Antibody Fv design against nucleoid-associated protein GTN53_24590

Target, nucleoid-associated protein GTN53_24590: MAKMPNMNQIMKMAQDMSRKMEEQMDAIEVEGNAGGGMVKVTMNGHKNVLGVEISKEVVDPEDIEMLQDLVTAAVNDALAKVDEQMKDSVGLPGGLPGMPDGFPFPGM

Starting Fv, with heavy and light chains each numbered sequentially: VH: EVQLVESGGGLVQPGGSLRLSCAASGFNSKRYILHWVRQAPGKGLEWVASILASTLKTSYADSVKGRFTISADTSKNTAYLQMNSLRAEDTAVYYCARLDLPVGGHIYDRFYWGQGTLVTVSS VL: DIQMTQSPSSLSASVGDRVTITCRASQSTSGDVAWYQQKPGKAPKLLIYSTSRLESGVPSRFSGSRSGTDFTLTISSLQPEDFATYYCQQDEKLPLTFGQGTKVEIK

Every structure and outcome here is a computed view of the interface, not a laboratory measurement.

1. The first candidate makes two replacements in the starting design, heavy Gly104→Lys and light Arg53→Asn. The glycine grazes target Asp69, and the arginine forms a salt bridge with target Glu84. The pair is predicted to impair binding, so the starting design remains the running best. No reliable pose emerges; the lost bridge is one possible cause.

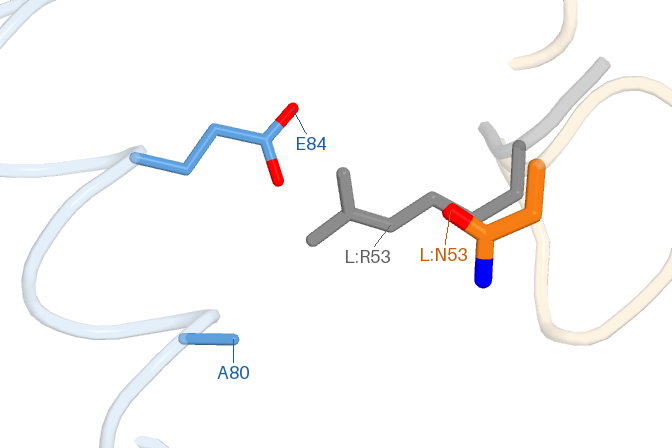
Light Arg53→Asn laid onto the earlier pose near target Ala80 and Glu84, with the old side chain gray, the new one orange and target residues blue. Throughout, dashed lines are the polar contacts of just the one model drawn; the text counts only contacts that most of the models share.

2. Heavy Thr55→Asn comes with light Glu92→Asp. The threonine rests against target Asp60, while the glutamate pairs with target Lys40 near the like-charged Glu31. Predicted binding improves, and this becomes the running best. Heavy Asn55 hydrogen-bonds to the backbone of target Glu57, and light Asp92 keeps both charged neighbours. The new bond may explain the gain, although the shorter acid could also contribute.

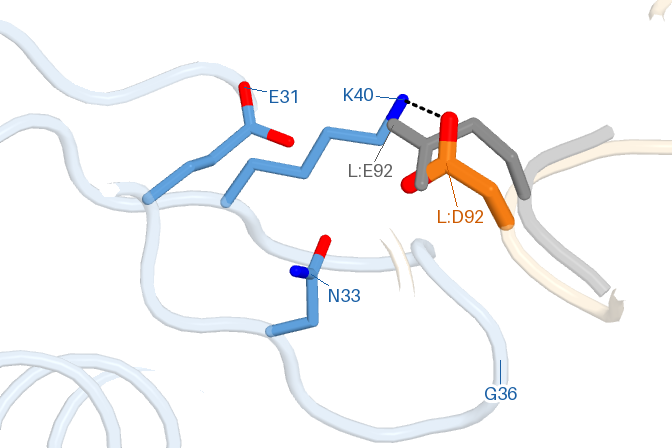
Light Glu92→Asp with target Glu31, Asn33, Gly36 and Lys40.

3. This candidate combines heavy Arg31→Met and Asn55→Lys. The arginine lies against target Met66 and bridges to Asp69; the asparagine bonds to the target's Glu57 backbone. The pair is predicted to impair binding severely and is dropped. The complex cannot be placed with confidence. Removing a positive charge from an acidic patch is plausibly costly, but so is losing the backbone bond.

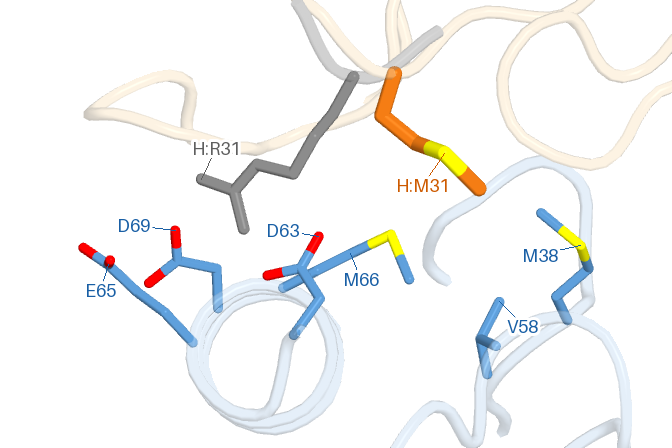
Heavy Arg31→Met with target Asp63, Glu65, Met66 and Asp69.

4. Next come heavy Asn55→Tyr and light Ser30→Thr. The asparagine holds the backbone of target Glu57, and the serine only brushes target Glu31 and Asn33. Binding is predicted to suffer, and the running best stands. Heavy Tyr55 spreads over target Glu57, Val58, Asp60, Asp63 and Met66, while light Thr30 hardly engages. Covering this largely acidic surface with a ring may not repay the lost hydrogen bond.

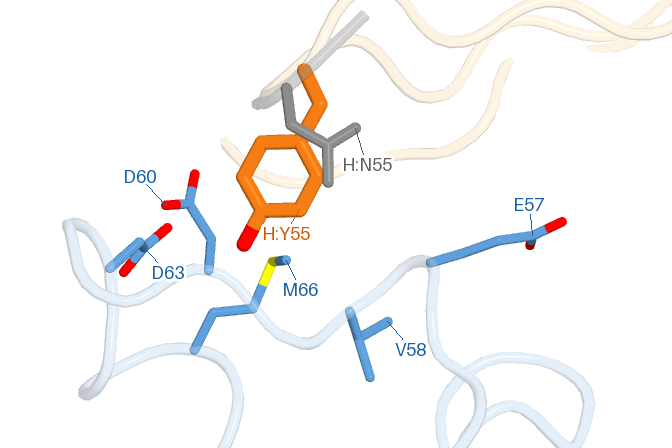
Heavy Asn55→Tyr with target Glu57, Val58, Asp60, Asp63 and Met66.

5. Heavy Ile33→Phe and Leu99→Glu alter residues that sit against target Met38 and Gly35, respectively. They are predicted to impair binding and are not kept. Heavy Phe33 still meets Met38, and heavy Glu99 hydrogen-bonds to the backbone of target Gly36. Partly burying a charge may cost more than that bond returns, though the bulkier ring could share the blame.

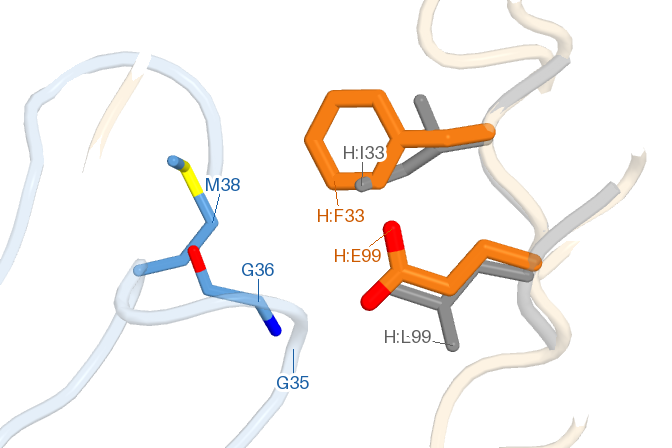
Heavy Ile33→Phe and Leu99→Glu with target Gly35, Gly36 and Met38.

6. Heavy Pro102→Val is paired with light Asp32→Ser. The proline nestles against Leu70 and Ala73 on a target helix; the aspartate bridges to target Lys81, close to Asp77. Predicted binding falls sharply, so neither is retained. There is no dependable pose to inspect. Because proline restricts the backbone, its removal may loosen the heavy CDR3 loop.

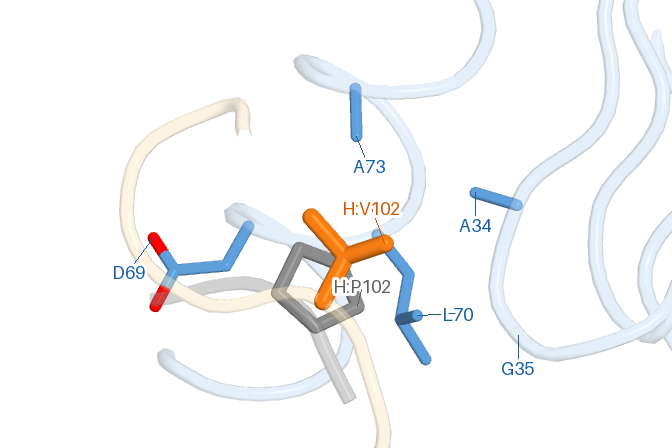
Heavy Pro102→Val with target Asp69, Leu70 and Ala73.

7. Heavy Pro102→Met accompanies light Asp92→Thr. The proline contacts target Leu70 and Ala73, and the aspartate pairs with target Lys40. This candidate is predicted to impair binding greatly and is set aside. Its pose is also uncertain. Two hydrophobic substitutes faring badly suggests that proline's shape matters, but each comes with the removal of a light-chain salt bridge.

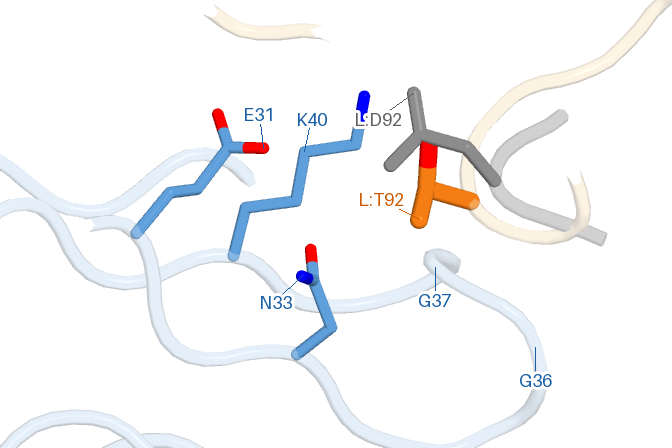
Light Asp92→Thr with target Glu31, Asn33 and Lys40.

8. The replacements here are heavy Gly105→Tyr and light Asp92→Gln. The glycine skims target Asp69, Thr72, Ala73 and Asn76, while the aspartate bridges to target Lys40. The prediction is impaired binding, leaving the running best in place. Heavy Tyr105 finds no lasting partner, light Gln92 leans on target Asn33, and heavy Leu99 loses its packing against target Gly35. The missing bridge or a disturbed loop could be responsible.

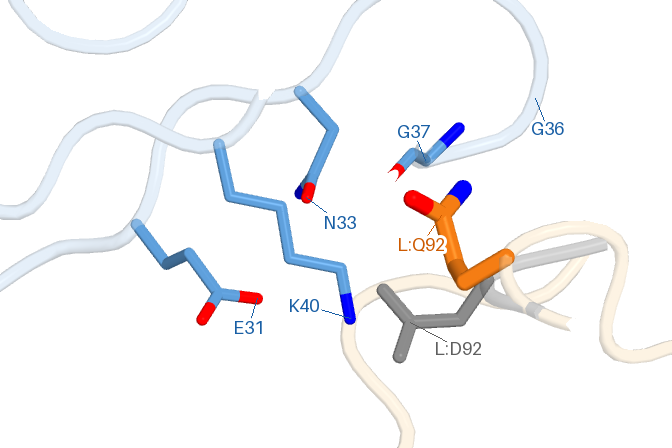
Light Asp92→Gln with target Glu31, Asn33 and Lys40.

9. Heavy Leu101→Phe and Val103→Thr both fall in CDR3. The leucine touches target Gly35 and Met66, whereas the valine scarcely reaches target Asp69. Together they are predicted to improve binding, giving a new running best. Heavy Phe101 keeps the leucine's partners and adds target Val58 and Leu70; heavy Thr103 stays marginal. Elsewhere, heavy Lys57 gains a salt bridge with target Glu57, and the heavy Gly104 backbone loses its bond to Asp69. The ring probably fills the hydrophobic patch better, though it is not tested alone.

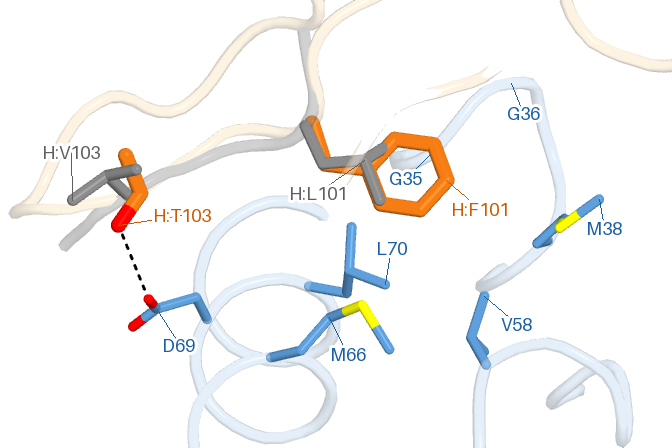
Heavy Leu101→Phe and Val103→Thr with target Gly35, Val58, Met66, Asp69 and Leu70.

10. Heavy Gly104→Arg is tried with heavy Ile107→Leu. The glycine makes glancing contact with target Asp69, and the isoleucine lies against target Ala73 and Asn76. Binding is predicted to improve, and both replacements join the running best. Heavy Arg104 forms a salt bridge with Asp69, while heavy Leu107 only grazes the isoleucine's partners. The bridge is a likely contributor. Lysine at heavy 104 fares differently in candidate 1, perhaps because of its geometry or the accompanying loss of light Arg53.

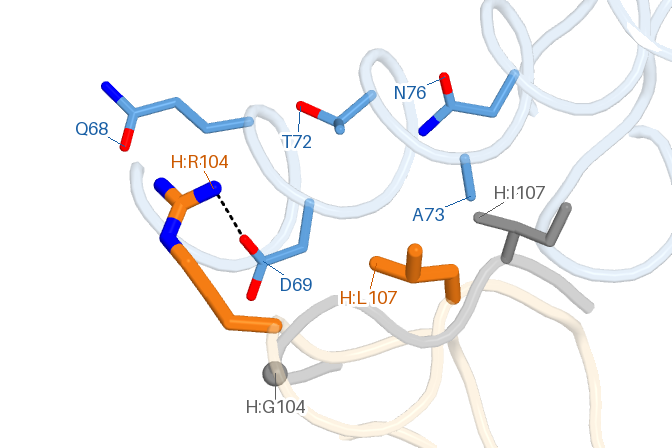
Heavy Gly104→Arg and Ile107→Leu with target Asp69, Ala73 and Asn76.

11. This candidate carries light Thr29→Ser and Asp32→Asn. The threonine has no stable target contact; the aspartate bonds to target Asn33 and bridges to Lys81 beside Asp77. Predicted binding is about the same, and neither is adopted. Light Ser29 remains unengaged, while light Asn32 hydrogen-bonds to target Asp77. Relief of charge repulsion may offset the lost bridge.

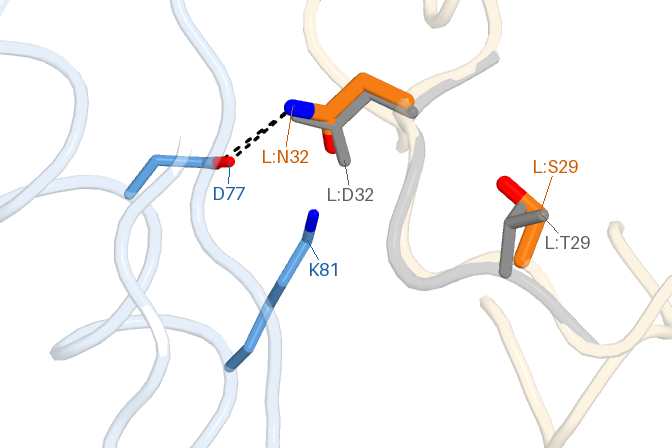
Light Asp32→Asn and Thr29→Ser with target Asp77 and Lys81, the old binder laid onto the new pose.

12. Heavy Lys30→Asn and Asp100→Glu change residues with no persistent target partner. They leave predicted binding essentially unchanged, and the running best holds. Neither new side chain engages the target, which probably explains the tolerance.

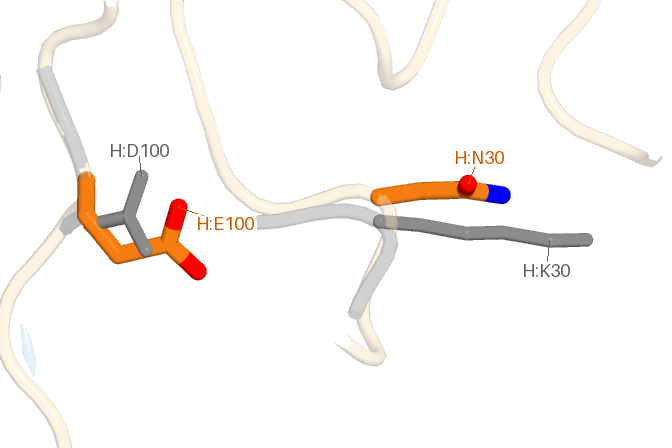
Heavy Lys30→Asn and Asp100→Glu, with no target residue near enough to draw.

13. Light Asp32→Asn returns alongside light Asp91→Ser. The former aspartate contacts target Asn33 and Lys81, and the latter brushes target Gly36 and Gly37. Binding is predicted to stay level, so the running best is retained. Light Asn32 now packs against and bonds to target Asn33, while light Ser91 just reaches Gly36. Neither negative charge appears essential.

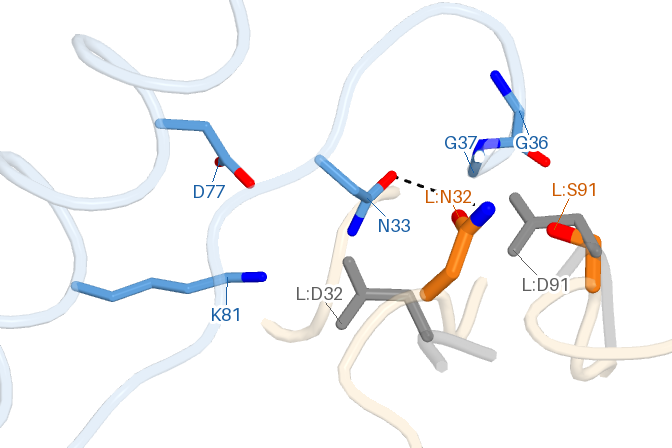
Light Asp32→Asn and Asp91→Ser with target Asn33, Gly36, Gly37, Asp77 and Lys81.

14. Heavy Lys30→Asn is combined with light Asp32→Asn. The lysine lacks a steady target partner, while the aspartate engages target Asn33 and Lys81. No appreciable change in binding is predicted, and neither is carried forward. Heavy Asn30 stays unengaged, and light Asn32 rests on target Asn33. New hydrogen bonds to the target from light Ser30 and Asp92 may compensate for the lost interactions.

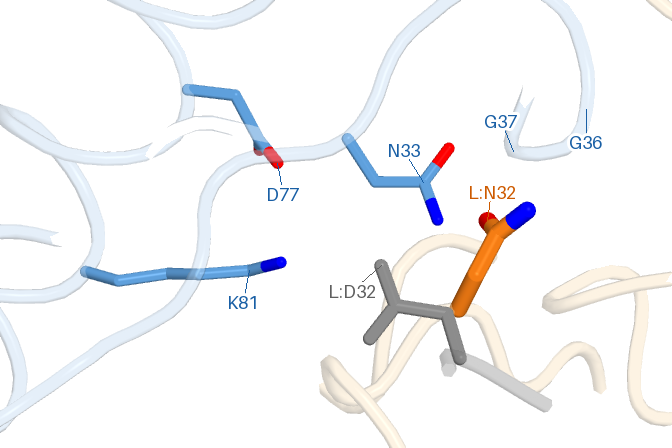
Light Asp32→Asn with target Asn33, Asp77 and Lys81.

15. Heavy Arg31→Val comes with heavy Leu99→Gly. The arginine bridges to target Asp63, Glu65 and Asp69 and lies along Met66; the leucine covers target Gly35. A large impairment of binding is predicted, and the candidate is discarded. No trustworthy pose results. As in candidate 3, losing the arginine is a plausible cause, although removing the leucine side chain may also hurt.

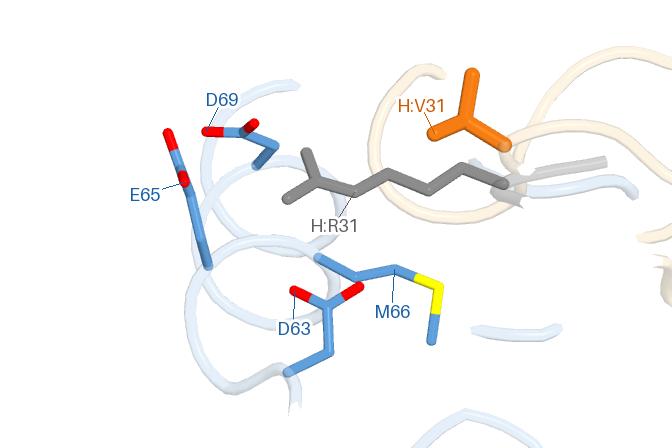
Heavy Arg31→Val laid onto the earlier pose, with target Asp63, Glu65, Met66 and Asp69.

The overall best is candidate 10, which carries heavy Thr55→Asn, Leu101→Phe, Val103→Thr, Gly104→Arg and Ile107→Leu, plus light Glu92→Asp. It is predicted to bind far better than the starting design, with moderate confidence in the modelled interface.

Final sequence: VH: EVQLVESGGGLVQPGGSLRLSCAASGFNSKRYILHWVRQAPGKGLEWVASILASNLKTSYADSVKGRFTISADTSKNTAYLQMNSLRAEDTAVYYCARLDFPTRGHLYDRFYWGQGTLVTVSS VL: DIQMTQSPSSLSASVGDRVTITCRASQSTSGDVAWYQQKPGKAPKLLIYSTSRLESGVPSRFSGSRSGTDFTLTISSLQPEDFATYYCQQDDKLPLTFGQGTKVEIK

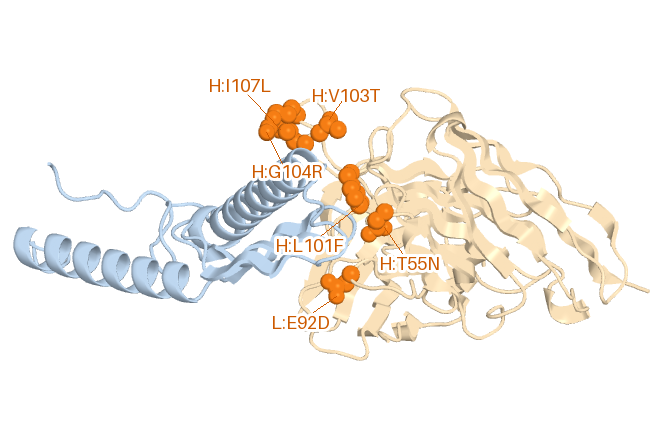
The final complex, with the target pale blue, the binder pale orange and side chains that differ from the start as orange spheres.

The predictions favor a hydrophobic centre flanked by complementary charges, though paired replacements leave individual contributions uncertain. In the centre, they favor an aromatic ring at heavy 101 against target Val58, Met66 and Leu70, proline at heavy 102 against target Leu70 and Ala73, and leucine at heavy 99 over target Gly35. Arginines at heavy 31 and 104 suit the target's acidic patch around Asp69. A compact hydrogen-bonding asparagine at heavy 55 and a lysine at heavy 57 suit target Glu57. On the light chain, the preference is for a short acid at 92 facing target Lys40 and an arginine at 53, which pairs with target Asp77 in the final model.

Heavy 30 and 100 and light 29, 32 and 91 tolerate modest polar changes, including asparagine at light 32. The predictions argue against removing heavy Arg31 or Pro102, neutralizing light 53 or 92, placing an acid at heavy 99, or adding bulk at heavy 55 or 105.